Target, a VapC family ribonuclease toxin from a Nocardia toxin-antitoxin system: MTQPELTTLFWPVLQSYLRIVTHPTICASPLPIATAQQAVEAVLASPSIRVVAEGENFWRCYRQVGGGRGNEVPDAVIVALMLEHGVSTIYSRDRDFRKYPAISVRDPFAD

Starting design, an 80-residue minibinder: MSFSEKQINLILELALKAAENLYKEQGKKPSKPITKKVLKELLEEGYNEFSSIIDDRYSLILAIIGYIAKQLYKKGYYSN

This is the structural model for those sequences.
Amino acid sequence: MTQPELTTLFWPVLQSYLRIVTHPTICASPLPIATAQQAVEAVLASPSIRVVAEGENFWRCYRQVGGGRGNEVPDAVIVALMLEHGVSTIYSRDRDFRKYPAISVRDPFAD
Amino acid sequence: MSFSEKQINLILELALKAAENLYKEQGKKPSKPITKKVLKELLEEGYNEFSSIIDDRYSLILAIIGYIAKQLYKKGYYSN
Repeated sequence: MTQPELTTLFWPVLQSYLRIVTHPTICASPLPIATAQQAVEAVLASPSIRVVAEGENFWRCYRQVGGGRGNEVPDAVIVALMLEHGVSTIYSRDRDFRKYPAISVRDPFAD
Repeated sequence: MSFSEKQINLILELALKAAENLYKEQGKKPSKPITKKVLKELLEEGYNEFSSIIDDRYSLILAIIGYIAKQLYKKGYYSN
């Protein structure tokens, strides 16, 4: 595992994390909201980590990725953000990322 | 476990910081020492709890950090 994946954190990833860990039916024992937020704050206190969102070049990157249809759109947004911010590797079990030749997908549990 | 030793140590450090800040804001105090063994056991519990519902590495690390912080209070390492 590499340090680069801890240096850039995308807002859509944070949004998904917050939704999942506080969800009353997805989680058997969901985290309290303050607890879930404090985990984010602890990570962000590292000076080498930044949270990024769609910038000036986002739409161009999204078109370059080819976009997505329906439920593919959230993944395509993440890939477009990776392109916009120069991030080439994502660690995810979501095999739908593998359709995007612009990025490398690693299994977070293989290494 | 799928995390390297270096990654485990980072997760434990961040979880302690999260717990420290969280419970200080709530007026809660440390009540007994927290060992690395306890933290590693909680990391494995958090991994088992969330690894089936979270697909990406960053979200899983965040969930484990939050889980450890939650469990430190529940298990009596912080108190009023």

The site included a largely nonpolar helical face of the target (Val13, Tyr17, Ile20, Val21, Ala39, Val43), loop residues Ile26, Cys27 and Leu31, the stretch from Tyr91 to Asp94, and Pro108 and Phe109. The binder met it with three helices and the loop between helices 2 and 3. All structures and binding outcomes here were predicted by computer, not measured.

Mutations are at binder positions, and each mutant was built on and compared with the running best, initially the starting design.

Phe50Leu + Ala63Ile was computed to be strongly unfavorable. In helix 2, Phe50 had packed against the target's Val21, Cys27 and Leu31, whereas leucine made no steady contact. Ile63, in helix 3, pressed on target Tyr17 and Val21, which alanine had only grazed. Losing the ring, crowding the neighboring surface, or both could have been responsible.

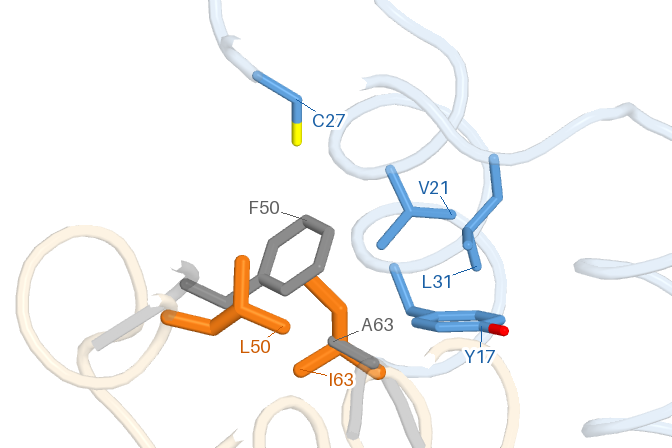
Phe50Leu + Ala63Ile near target Tyr17, Val21, Cys27 and Leu31, with old side chains gray, new ones orange and target residues blue. Only one of the repeated predictions is pictured each time, with dashes for its possible hydrogen bonds; some don't hold up in repeat predictions, and the text doesn't count them.

Ser2Asp was computed to be neutral. Near the binder's N-terminus, aspartate rested on target Phe109 as serine had. The model lost the salt bridge from binder Asp55 to target Arg93 without apparent cost.

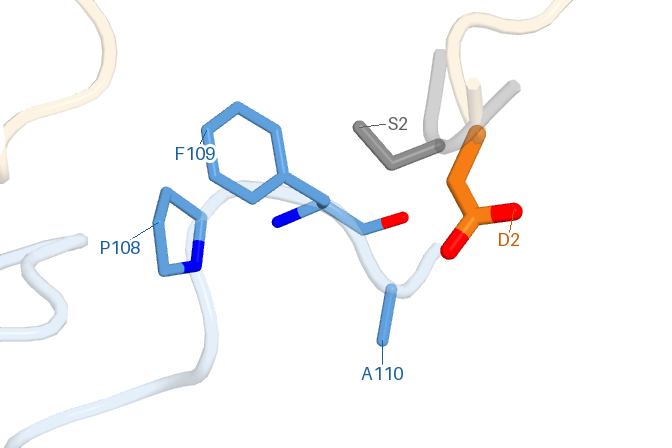
Ser2Asp beside target Pro108, Phe109 and Ala110.

For Ala63Arg + Ala69Phe, the computed effect was highly unfavorable, and the binder could no longer be placed with confidence. Both helix 3 alanines had sat lightly against the target, Ala63 by Tyr17, Val21 and Leu31, and Ala69 by Thr35. A long, charged arginine would plausibly fit that nonpolar patch badly, but the phenylalanine may also have interfered.

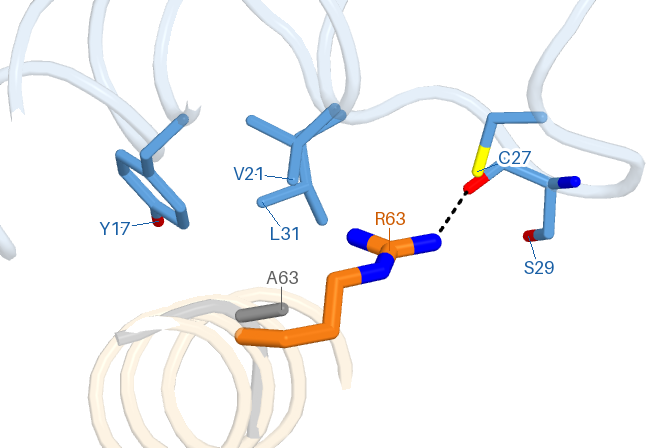
Ala63Arg among target Tyr17, Val21, Cys27 and Leu31.

On its own, Ala63Tyr was computed to be unfavorable. The ring packed on target Val21 and Leu31, while binder Phe50 lost Leu31 and binder Ile53 lost target Ile26. All three larger residues at position 63 had appeared in poorer designs, suggesting that bulk here displaced neighboring contacts.

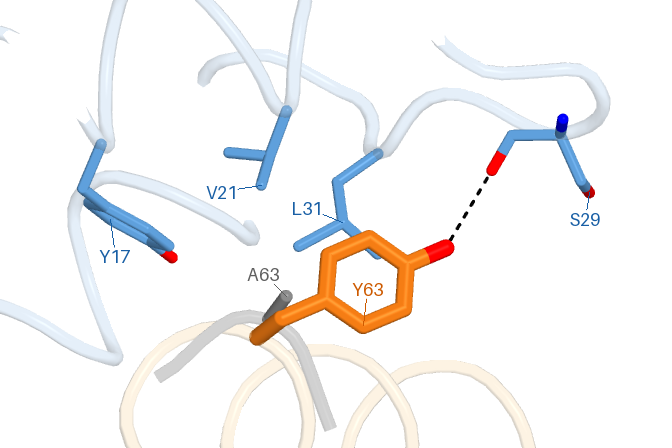
Ala63Tyr near target Tyr17, Val21 and Leu31.

Ile53Phe left predicted binding about the same. In the loop between helices 2 and 3, phenylalanine covered the same target residues as isoleucine: Ile20, Ile26 and Cys27. This patch apparently accepted a larger hydrophobic group without rewarding it.

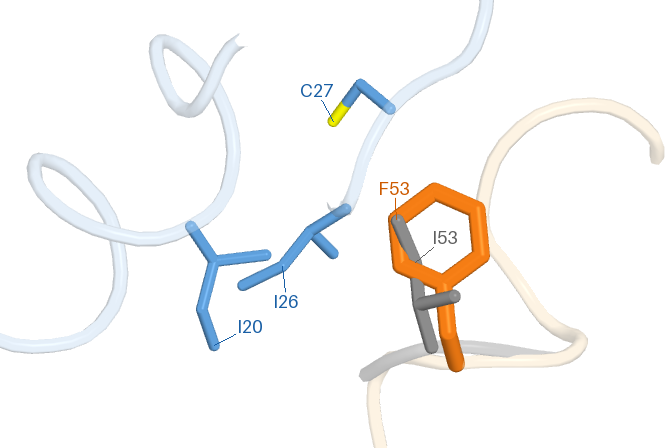
Ile53Phe against target Ile20, Ile26 and Cys27.

Arg57Leu + Lys70Glu was computed to be favorable and became the running best. At the start of helix 3, Leu57 kept arginine's backbone hydrogen bond to target Tyr91 and its packing on Tyr91 and Pro108, giving up a hydrogen bond to the Pro108 backbone. Farther along, Lys70 had hydrogen-bonded to target Ser29 and touched Leu31; Glu70 instead packed on Pro32 and hydrogen-bonded to Thr35. Leucine may have suited the two rings better than a charged chain, and glutamate may have found a better polar partner, but neither mutation was tested alone.

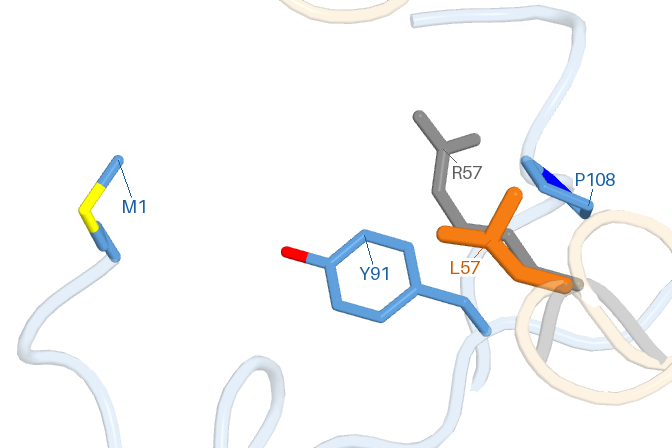
Arg57Leu beside target Tyr91 and Pro108.

The loop mutant Ile53Lys + Asp55Lys came out neutral in the prediction. Lys53 lay on target Ile26 and Cys27, where isoleucine had touched Ile20 and Ile26, presumably using the nonpolar part of its chain. Lys55 kept the backbone hydrogen bond to target Arg93 and replaced a negative charge close to target Asp94. Any relief there may have been offset by putting a positive charge beside Arg93.

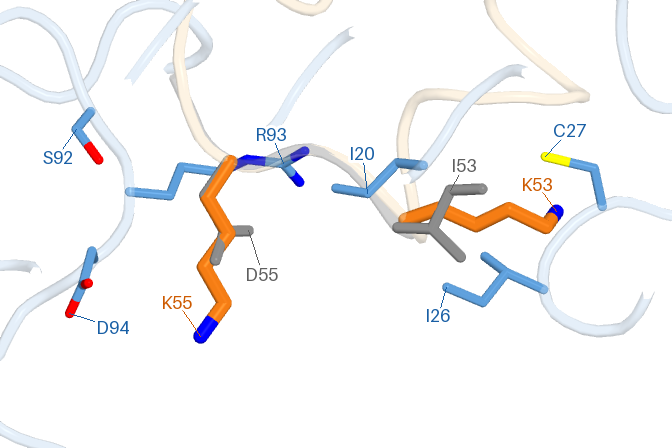
Ile53Lys + Asp55Lys near target Ile20, Ile26, Cys27, Arg93 and Asp94.

Ser59Ile was computed to be favorable, and this mutant took over as the running best. The small, polar serine in helix 3 had hardly reached target Val13 and Tyr17, whereas isoleucine packed on both. Binder Leu62 also gained contact with target Leu14, though it left Ala39 and helix 1 shed some contacts. Filling an underused hydrophobic space was the likely source of the gain.

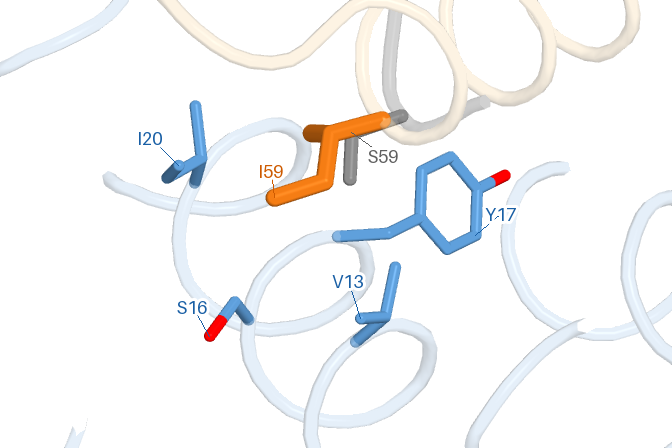
Ser59Ile against target Val13, Ser16, Tyr17 and Ile20.

With Asp55Ser, computed binding was essentially unchanged. In the running best, Asp55 packed on target Arg93 and formed a salt bridge with it. Serine lost both interactions but retained the backbone hydrogen bonds to target Ser92 and Arg93, suggesting that the main chain mattered more here than the charge.

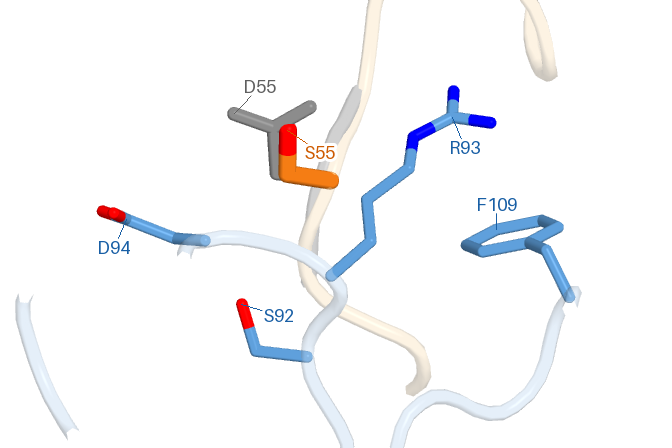
Asp55Ser beside target Ser92, Arg93 and Asp94.

Leu62Trp was computed to be very unfavorable. In helix 3, leucine had packed on target Leu14 and Tyr17; tryptophan kept those and also reached Leu9, Val13 and Val43. Meanwhile, binder Asp55 lost its backbone hydrogen bond to target Ser92. The wider contact did not help, perhaps because the indole was too large to sit there without shifting the binder.

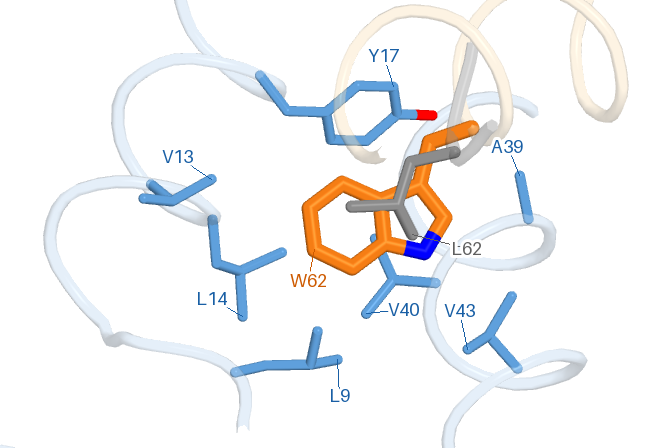
Leu62Trp among target Leu9, Val13, Leu14, Tyr17 and Val43.

Lys40Ile had no appreciable computed effect. Neither side chain at this helix 2 position made steady contact with the target, so the added hydrophobic surface had nothing there to cover.

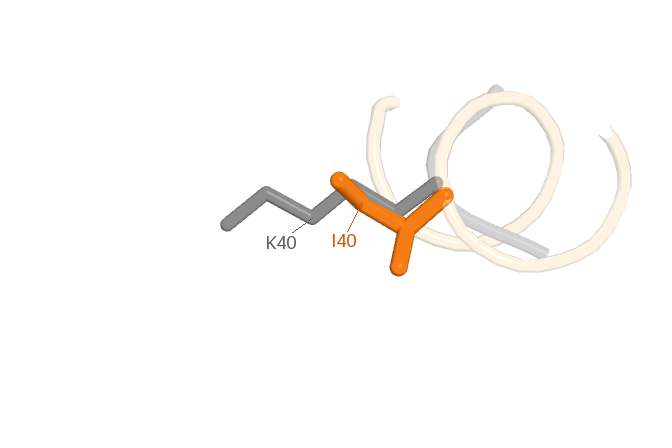
Lys40Ile, with no target residue near enough to be drawn.

Gly66Ala + Glu70Asn was likewise computed to be neutral. In helix 3, alanine's methyl group packed on target Tyr17, which glycine had only brushed. Asn70 touched target Leu31, Pro32 and Thr35 but lacked glutamate's hydrogen bond to Thr35. The two mutations may have canceled, or each may have mattered little.

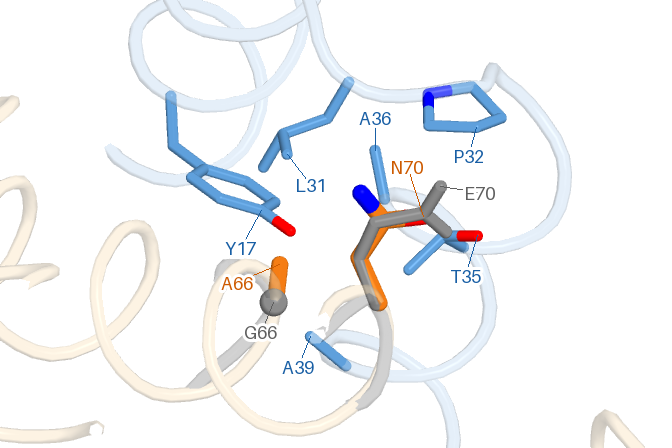
Gly66Ala + Glu70Asn near target Tyr17, Leu31, Pro32 and Thr35.

Predicted binding held steady with Leu22Gly + Asp55Asn. Glycine gave up the helix 1 leucine's packing on target Ala34, Thr35 and Gln38, although binder Ala18 and Tyr23 made new contacts with Gln38 that may have compensated. Asn55 kept the loop's backbone bonds and exchanged the salt bridge to target Arg93 for a hydrogen bond.

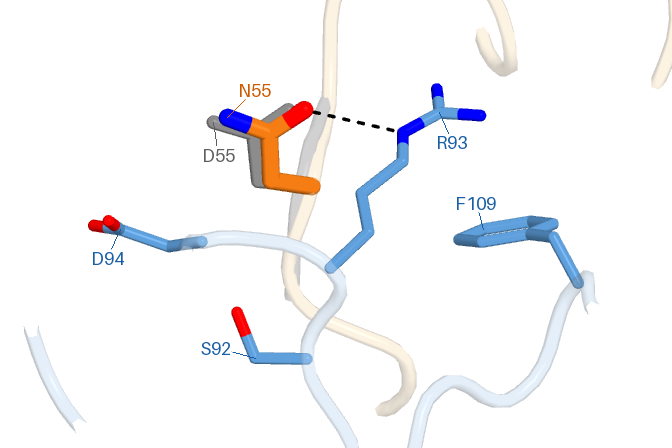
Asp55Asn beside target Ser92, Arg93 and Asp94.

Leu60Met was a neutral exchange by computation. Methionine, flexible and similar in size to leucine, packed from helix 3 onto target Phe109 just as leucine had. Binder Asp55 lost its backbone bond to target Ser92 here too, so that loss alone probably did not explain the Leu62Trp result.

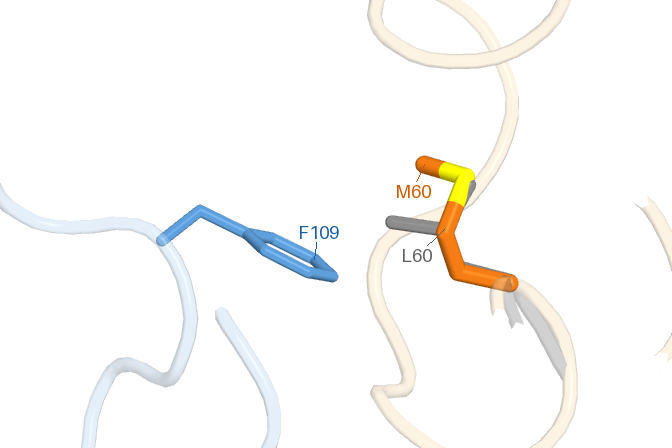
Leu60Met against target Phe109.

Ser2Arg + Lys6Ala made little computed difference. Ser2 had only skimmed target Pro108, and arginine found no steady partner. Ala6, in helix 1, removed the lysine's salt bridge to target Glu5. Such a peripheral ion pair may contribute little, since water competes for both charges.

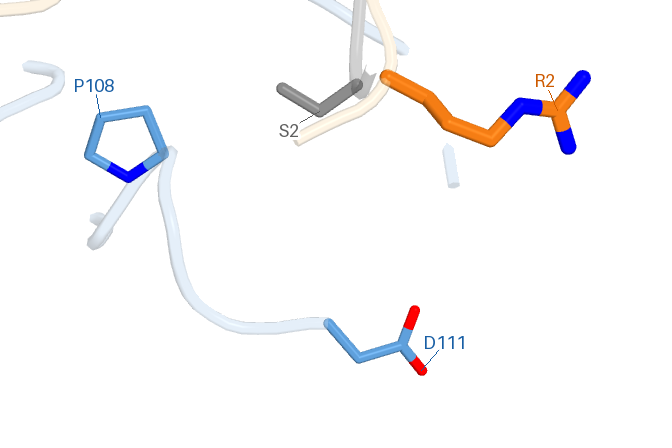
Ser2Arg near target Pro108 and Asp111.

The computed effect of Leu57Val + Leu60Phe was unfavorable. Val57 kept the backbone bond to target Tyr91 and the packing on Tyr91 and Pro108, and Phe60 still met target Phe109, so the direct contacts did not explain the decline. Elsewhere, binder Phe50 lost target Val21 and binder Leu62 lost target Leu14. A shorter, branched side chain at 57 or a bulkier one at 60 may have altered how helix 3 sat.

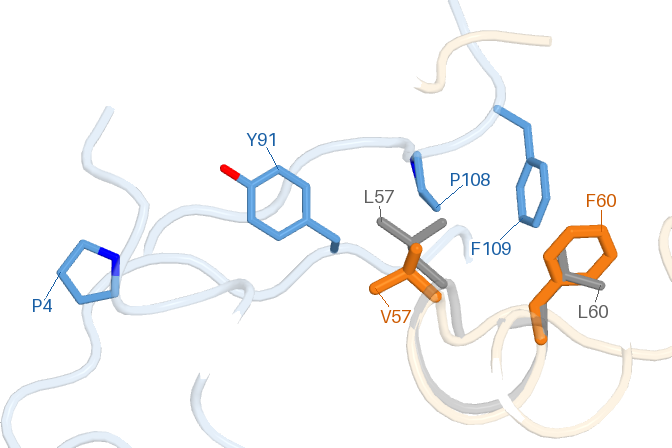
Leu57Val + Leu60Phe near target Tyr91, Pro108 and Phe109.

Leu10Tyr + Asp55His was also computed to be unfavorable. In helix 1, tyrosine only grazed target Val43 and Ile49, much as leucine had grazed Ser46, Ser48 and Ile49. His55 kept its packing and backbone bond with target Arg93 but lost the salt bridge and the bond to Ser92. Lys55 had lacked both in a neutral mutant, so those losses were an unlikely full explanation. Binder Phe50 and Leu62 again lost target Val21 and Leu14, respectively, hinting at a shift that either new ring could have caused.

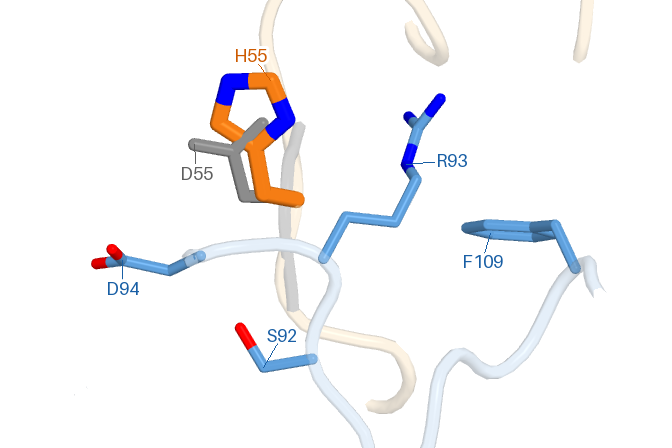
Asp55His beside target Ser92, Arg93 and Asp94.

Leu10Met was computed to be neither favorable nor unfavorable. Methionine reached target Leu6, in place of leucine's glancing contacts around Ser48, but this extra packing at the edge of the site brought no evident benefit.

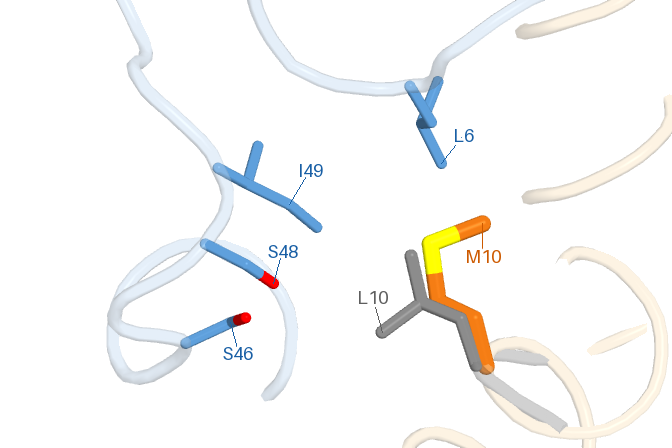
Leu10Met near target Leu6, Ser46, Ser48 and Ile49.

For Ser51Ala + Tyr58Asn, the prediction was about level with the running best. Position 51, in helix 2, hydrogen-bonded to target Arg93 through its backbone, which alanine could do as well as serine. In helix 3, Asn58 touched target Leu6 and Leu9 where tyrosine had packed on Leu9, so the aromatic ring appeared dispensable.

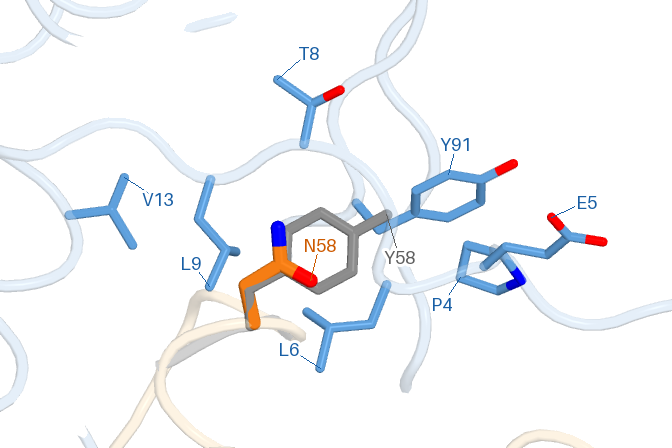
Tyr58Asn near target Leu6, Leu9, Val13 and Tyr91.

The best design overall carried Arg57Leu + Ser59Ile + Lys70Glu. Its computed binding was far more favorable than that of the starting design, and its interface was predicted with confidence.

Final design: MSFSEKQINLILELALKAAENLYKEQGKKPSKPITKKVLKELLEEGYNEFSSIIDDLYILILAIIGYIAEQLYKKGYYSN

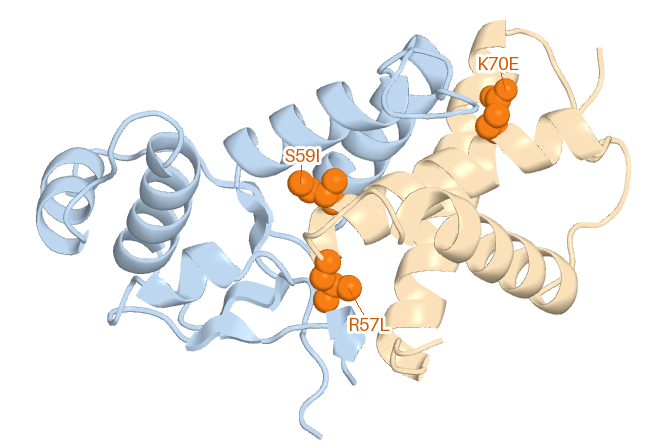
The final complex, with the target pale blue, the binder pale orange and side chains that differ from the start as orange spheres.

The predictions favored a binder that laid medium-sized hydrophobic side chains from helix 3 against this target. The clearest case was Ile59 on target Val13 and Tyr17, alongside Leu62 on target Leu14 and Tyr17. Leucine or methionine at 60 covered target Phe109. Leu57 on target Tyr91 and Pro108 and Glu70 at target Thr35 were favored as a pair, although Asn70 was tolerated together with Ala66. Phe50 on target Val21 seemed worth keeping, though it was never mutated alone.

Backbone hydrogen bonds from binder positions 51, 54 and 55 to target Arg93, and from 57 to target Tyr91, appeared to hold the other part of the interface. Aspartate, serine, asparagine and lysine at 55 all occurred in designs of similar predicted strength. Positions 2, 6, 22, 40, 53 and 58 also tolerated the replacements tried, and the salt bridges to target Glu5 and Arg93 appeared optional.

Above all, the predictions argued against excess bulk where helix 3 met the target's helical face: position 63 did best as alanine, and position 62 as leucine rather than tryptophan. Val57 with Phe60, and Tyr10 with His55, were also disfavored as pairs. Added size was computed to help where a small polar residue had left nonpolar target surface uncovered, while merely touching more of the target was no guarantee of a gain.